Scientist: The target is an Hsp20/alpha crystallin family protein from Candidatus Lokiarchaeota.

Target sequence: MALVENEKSKAMQESKTKEEQDEVYYRVFPDMRRRINYEDKKIFIEVSLPGVKKENITLKVLPTWFHLIGRRGHMEYSANQAFGAEVVPEKTKAKYDNGLLEITAYIRDPMDDAKEISL

Starting minibinder: QSLVDYRSPEAKQILINNYGVSEERFDYKANSPRFMTFLESVLFKKANKLAQKGGFAGQDIMDKMMDIALDKKLSPEEKLDEIEKLVNELEAQQ

Predicted complex (target, then binder):
């Protein structure tokens, strides 16, 4: 049965490690908290990912959204969430320690769009 | 079709007033990064609502949308077109 309905169904060549992909995928929304500090123009997000190794975490960031995946065996934490304000993806930072992912996002400064008017 | 008709008078007014989109760019020949940011946020919001009902299939579509948005090989218009297709596909499955 393990051969059959791997959701990805890719070539099940012997090049696989023989350690089966998990037969059943469980996707769970992780527990998370968001706090916005408007004075400092920062958004702090804490995500609980118990048992997930750092190398199995993927964090993708857009100006208004982020996507997080954390795999742990046959279970996958998965979240698509709004930041709550427009942020600068290139400034976003993340730190992971002991099952807690801490994301710091920086709210976009309106003056970044300011135009200099020629006289 | 799409959750938000960005060609509607309401969407046009929002884009012009709040995002500096000219009427010319309203036909989604967008050269403004902020116009694309607005459209992406709207489409992601719609998809997220639909995906909450769809479980794994909905989250897979959200993951694909994210990869498209980050694909440096796609133009802004190509990104919008592909993301909109996925959102419409998700909506049709409801």
């Amino acid at each position: 049965m393990a051969l059959v309905e791997n959701e990805k169904s890719k070539a099940m060549q012997e090049s696989k490690t023989k350690e089966e992909q998990d037969e059943v995928y469980y996707r769970v929304f992780p527990d998370m908290r968001r706090r916005i500090n408007y004075e400092d123009k920062k958004i702090f997000i804490e995500v609980s990912l118990p048992g997930v190794k750092k190398e199995n975490i993927t964090l993708k960031v857009l100006p208004t959204w982020f996507h997080l995946i954390g795999r742990r065996g046959h279970m996958e934490y998965s979240a698509n969430q709004a930041f709550g304000a427009e942020v600068v993806p290139e400034k976003t930072k993340a730190k992971y320690d002991n099952g807690l992912l801490e994301i710091t996002a920086y709210i976009r400064d309106p003056m970044d769009d300011a135009k200099e008017i020629s006289l | 079709q799409s959750l938000v008709d960005y060609r509607s008078p309401e969407a046009k007014q929002i884009l012009i007033n709040n995002y500096g989109v000219s009427e010319e760019r309203f036909d989604y020949k967008a050269n403004s990064p902020r116009f694309m940011t607005f459209l992406e946020s709207v489409l992601f919001k719609k998809a997220n609502k639909l995906a909450q009902k769809g479980g794994f299939a909905g989250q897979d579509i959200m993951d694909k949308m994210m990869d498209i948005a980050l694909d440096k090989k796609l133009s802004p218009e190509e990104k919008l077109d592909e993301i909109e297709k996925l959102v419409n596909e998700l909506e049709a499955q409801q």

Colleague: Every structure and outcome here is a computed prediction, not a measurement.

Scientist: The binder's loop residue R34 forms a salt bridge with target E86 and lies against the like-charged target R108. With R34E, would the predicted complex be more or less stable?

Colleague: Less stable, with no reliable binding pose. Glutamate might suit target R108, but repulsion from E86 probably outweighs that.

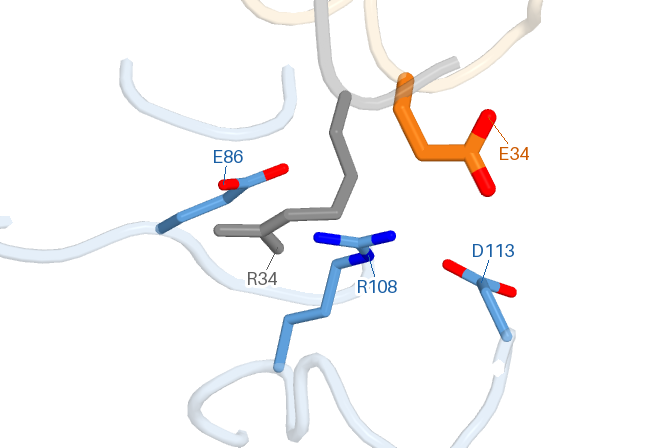
R34E near target E86, R108 and D113, with the old side chain gray, the new one orange and target residues blue. The close-ups each come from a single predicted structure, whose polar contacts are dashed; a bond that most other predictions lack is treated as absent in the text.

Scientist: Binder F44, in helix 3, rests on target L62 and W65. Predicted gain, loss or no change from F44T?

Colleague: Loss, and the binder's placement becomes uncertain. Threonine is probably too small and polar to cover that hydrophobic patch.

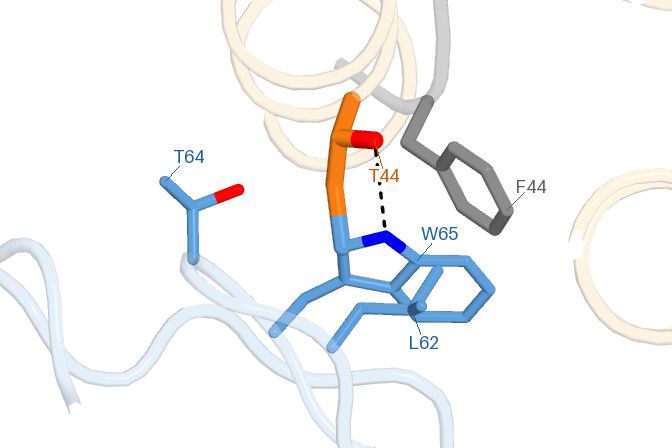
F44T beside target L62, T64 and W65.

Scientist: In helix 4, binder D63 touches target H67 and hydrogen-bonds to it. What does D63Q do to predicted affinity?

Colleague: Nothing meaningful, so it isn't kept. Glutamine loses the hydrogen bond but lies against target H67 and I69, while binder M62 reaches target W65. The extra packing may offset the lost bond.

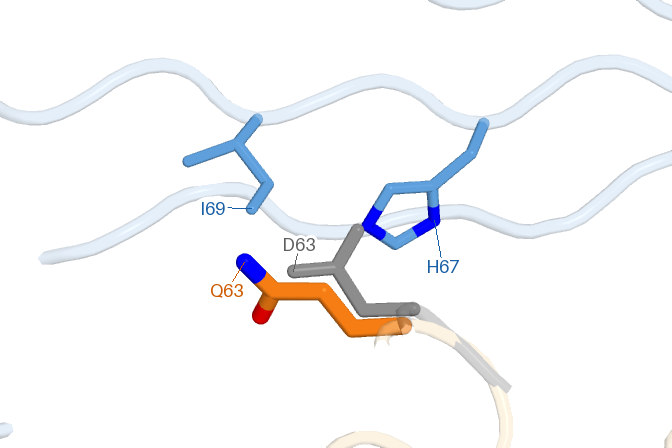
D63Q near target H67 and I69, with the old binder overlaid on the new pose.

Scientist: Binder F56, also in helix 4, contacts target Y25, Y26 and R27. True or false: F56Q would boost predicted affinity.

Colleague: False; it goes down, and no dependable pose emerges. Glutamine may give up the ring's packing without supplying anything in exchange.

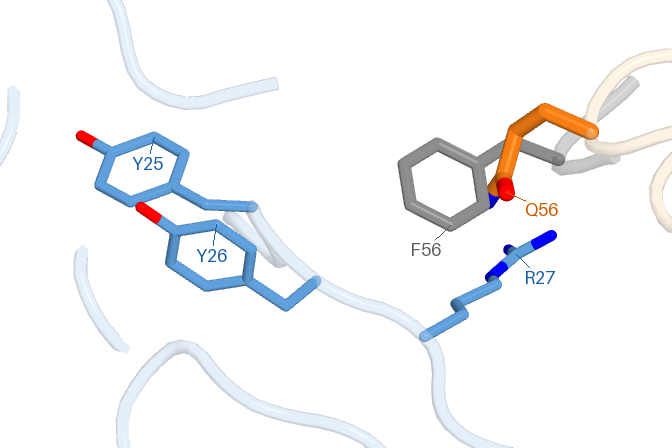
F56Q beside target Y25, Y26 and R27.

Scientist: R34E/F56Y changes both the binder's partner for target E86 and its ring against target Y25 to R27. Is it a predicted upgrade or downgrade for binding?

Colleague: A downgrade, with the pose unresolved. R34E already hurts alone, so this says little about tyrosine.

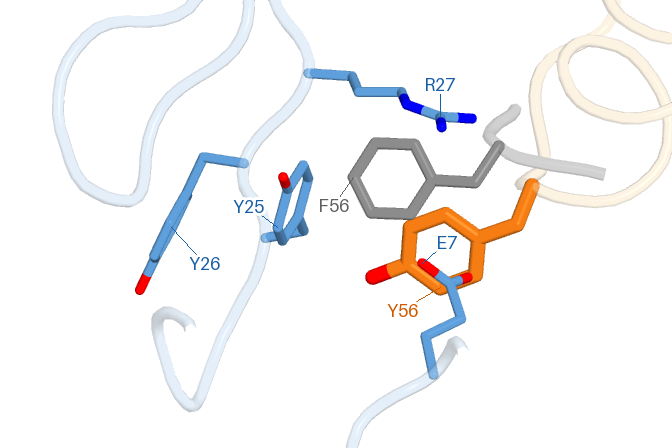
F56Y overlaid on the earlier pose, near target E7, Y25, Y26 and R27.

Scientist: Binder R34 pairs with target E86, and M62 in helix 4 touches target N80. Would R34Y/M62L make the modelled complex more or less stable?

Colleague: About equally stable, so the starting design remains the current lead. In a shifted pose, tyrosine rests on target R108 and leucine on N80. Losing the salt bridge may be balanced by removing the repulsion with R108.

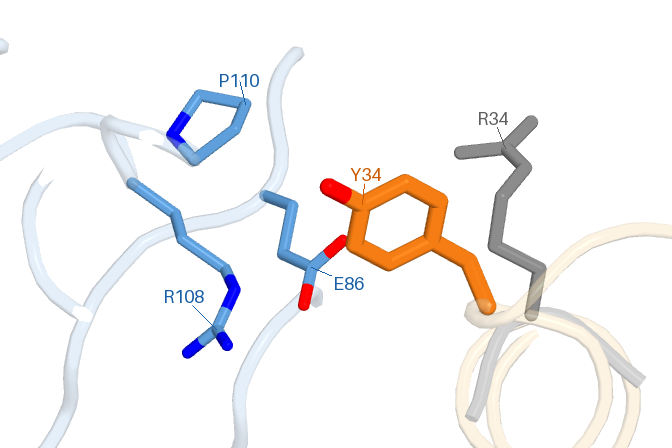
R34Y near target E86, R108 and P110, with the old binder overlaid on the new pose.

Scientist: R34S puts a small side chain in place of the arginine beside target E86 and R108. Gain, loss or no change in predicted binding?

Colleague: Gain, and this becomes the current lead. The binder repositions, with serine only grazing target E86. Relief from the like charge may help, but the contacts don't fully explain the gain.

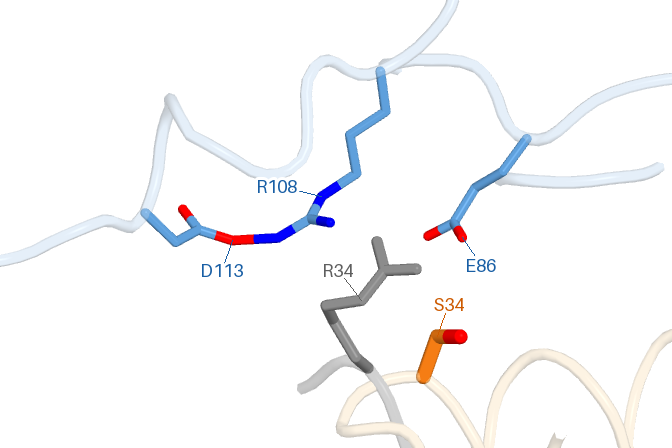
R34S near target E86, R108 and D113.

Scientist: Binder N48, in helix 3, leans on target W65, while the binder's loop residue K72 has no steady contact. What does N48L/K72R do to computed affinity?

Colleague: Lowers it sharply, leaving no trustworthy pose. N48L is the likelier cause because it sits at the interface, though neither substitution is tested alone.

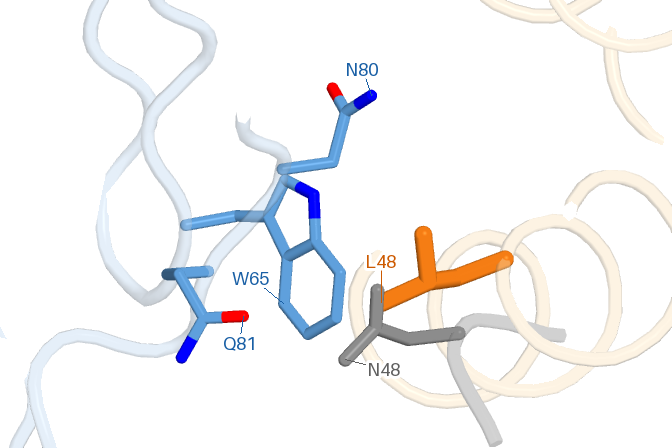
N48L beside target W65, N80 and Q81.

Scientist: Binder F56 now touches target Y26 and R27, with a backbone hydrogen bond to R27. Binder L70, in helix 4, covers target K60 and L62, and N88 in helix 5 makes no lasting contact. True or false: F56P/L70T/N88K would boost predicted affinity.

Colleague: False; it falls. The pose moves, proline only brushes target R27, threonine hardly reaches target L62, and lysine stays unengaged. Binder D63 also loses its packing against target H67. Thinner contact along helix 4 probably explains it, and proline has no backbone NH to donate a hydrogen bond.

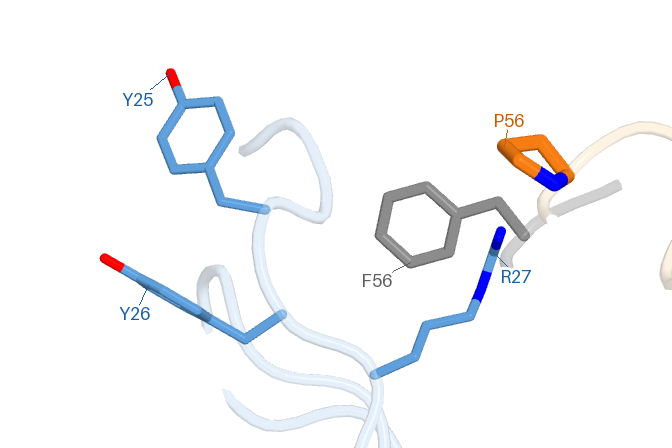
F56P beside target Y25, Y26 and R27.

Scientist: Binder M36, in helix 3, has no steady target contact, while D63 touches and hydrogen-bonds to target H67. For predicted binding, is M36F/D63S an upgrade or a downgrade?

Colleague: An upgrade, and both join R34S in the current lead. Serine keeps the hydrogen bond, and F36 stays off the target. The pose shifts, bringing binder F56 against target V28 and F29. That new seating may be the benefit, but either substitution could cause it.

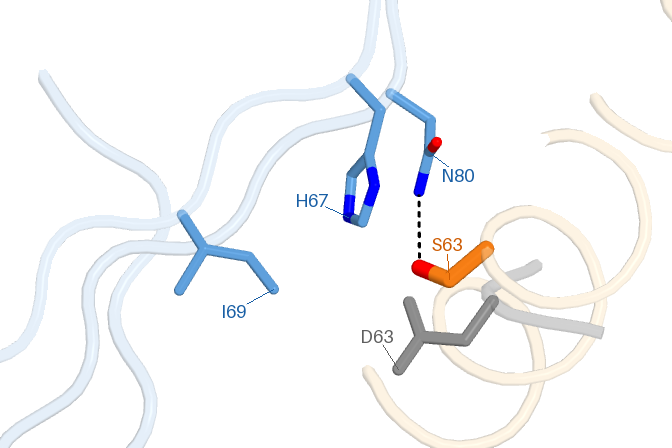
D63S near target H67, I69 and N80.

Scientist: Binder M62 now spans target W65 and N80. With M62I, would the computed complex be more or less stable?

Colleague: About equally stable, so methionine stays. Isoleucine touches only target N80, and binder S63 loses its hydrogen bond. As the pose adjusts, binder F56 trades target V28 and F29 for V24 and Y26, and binder Q59 meets target R27. These changes seem to cancel.

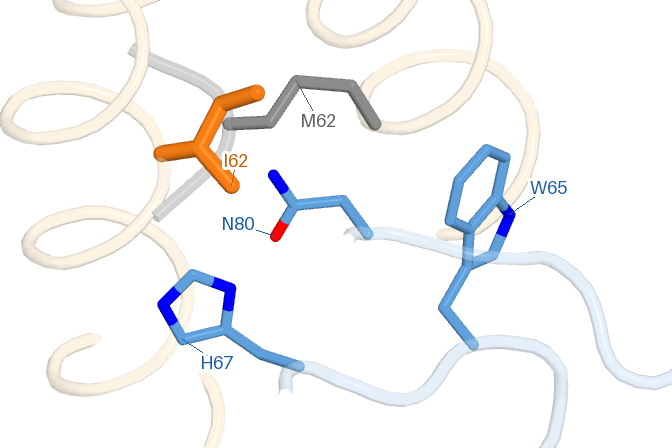
M62I beside target W65, H67 and N80.

Scientist: Binder F56 lies on target R27, V28 and F29, binder M62 lies on target W65 and N80, and binder S63 bonds to target H67. Predicted gain, loss or no change from F56D/M62A/S63K?

Colleague: A large loss, with no convincing pose. Alanine may remove useful packing, and lysine may crowd target H67, but the three effects can't be separated.

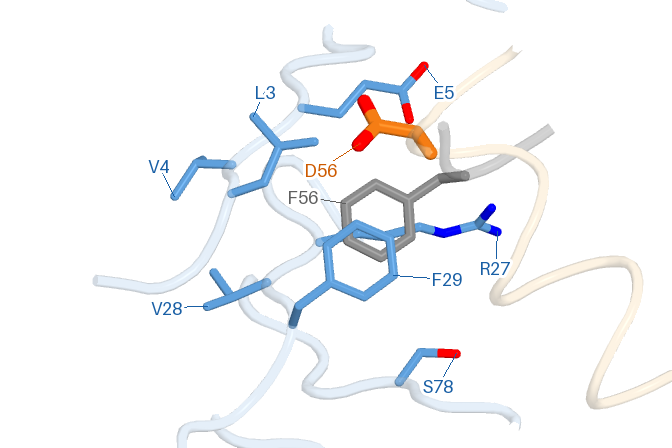
F56D overlaid on the earlier pose, near target residues including R27, V28 and F29.

Scientist: Binder N48 contacts target W65, and binder L70 contacts target K60 and L62. What does N48E/L70V do to expected affinity?

Colleague: Lowers it. Glutamate still rests on target W65, and binder S63 adds packing against target H67, but valine only skims target V61 and L62. The shorter reach is a plausible cause, though the new charge could also matter.

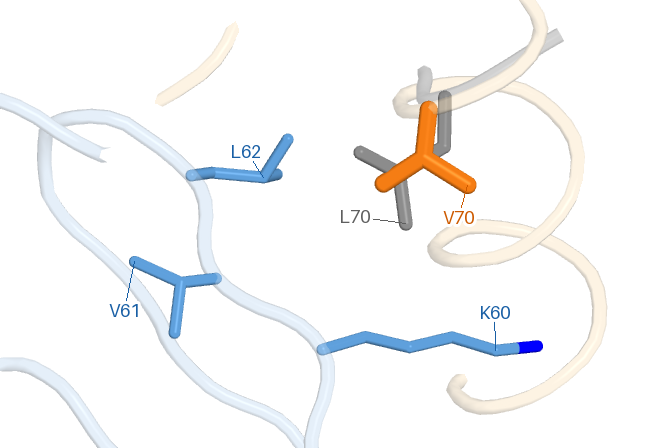
L70V beside target K60, V61 and L62.

Scientist: Binder S34 now has no steady contact, K45 in helix 3 grazes target W65, and binder F56 lies along target R27 to F29. True or false: S34R/K45F/F56D would boost predicted affinity.

Colleague: True, it goes up, and this becomes the current lead. Aspartate makes a salt bridge and a backbone hydrogen bond with target R27, which binder Q59 now touches too. The restored arginine bridges to target E86 and D113, despite the nearby R108, while binder F45 only brushes target W65. Charge pairing probably drives the gain, though no substitution is isolated. F56D also appears in an earlier large loss, so its companions evidently matter.

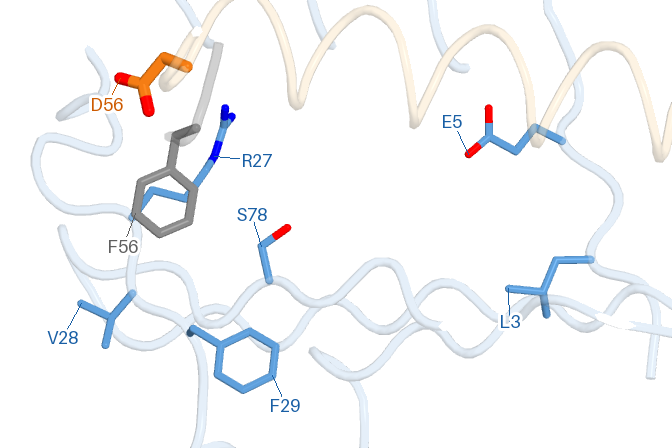
F56D near target residues including R27, V28, F29 and S78.

Scientist: Along the binder's helix 4, D56 pairs with target R27, Q59 touches that arginine and hydrogen-bonds to target N80, and A69 sits on target L62. Is D56S/Q59R/A69E a predicted upgrade or downgrade for binding?

Colleague: A steep downgrade, without a credible pose. Plausibly, serine forfeits the salt bridge, arginine repels target R27, and glutamate pushes a charge against hydrophobic target L62.

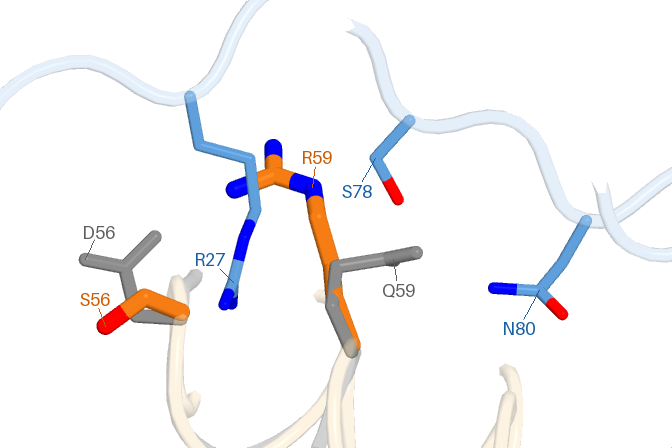
Q59R and D56S overlaid on the earlier pose, near target R27, S78 and N80.

Scientist: Binder R34 forms salt bridges with target E86 and D113, and D67 in helix 4 forms one with target K60. Would R34E/D67L leave the modelled complex more or less stable?

Colleague: Much less stable, and the binder can't be placed with confidence. Glutamate would face acidic partners, and leucine cannot pair with target K60, so lost charge complementarity is the likely cause.

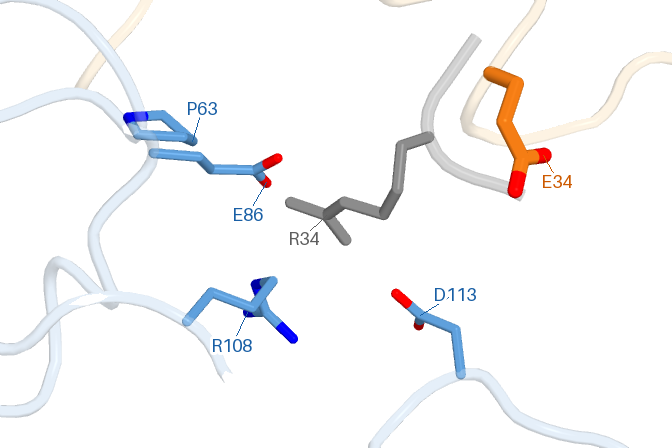
R34E overlaid on the earlier pose, near target P63, E86, R108 and D113.

Scientist: Which design comes out best overall?

Colleague: The one carrying M36F/K45F/F56D/D63S, with position 34 back to arginine. It is predicted to bind far better than the start, with a confidently modelled interface.

Final sequence: QSLVDYRSPEAKQILINNYGVSEERFDYKANSPRFFTFLESVLFFKANKLAQKGGDAGQDIMSKMMDIALDKKLSPEEKLDEIEKLVNELEAQQ

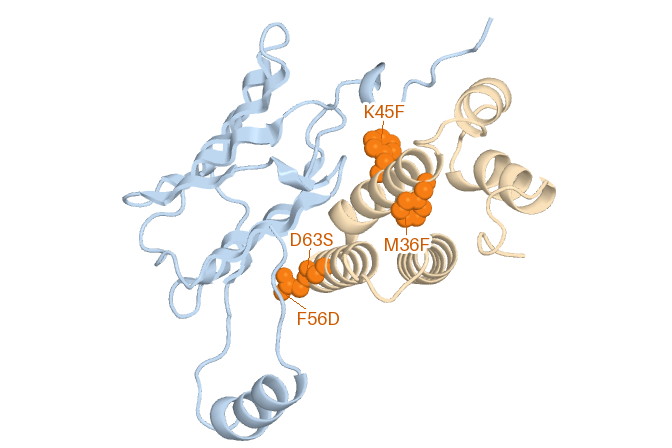
The whole final complex, with the target pale blue, the binder pale orange and side chains that differ from the start as orange spheres.

Scientist: So what does this target want from a binder?

Colleague: The predictions favor a hydrophobic center with matched charges around it. Binder F44, M62, M66, A69 and L70 cover the patch around target L62 and W65, with binder N48 alongside. A large nonpolar side chain looks important at 44, and probably at 70.

Around that center, they favor acidic binder residues at 56 and 60 for target R27, and at 67 for target K60. Position 56 also works with phenylalanine, but less well with glutamine. Binder Q59 and a small polar residue at 63 supply hydrogen bonds to target N80 and H67. Arginine at 34 suits the final pose, where it reaches target E86 and D113, although serine does better in the starting design.

The predictions argue most directly against glutamate at 34 and a small polar residue at 44. Shortening binder L70, replacing N48, or putting positive charge at 59 or 63 or negative charge at 69 also looks risky, though that evidence comes only from combined substitutions.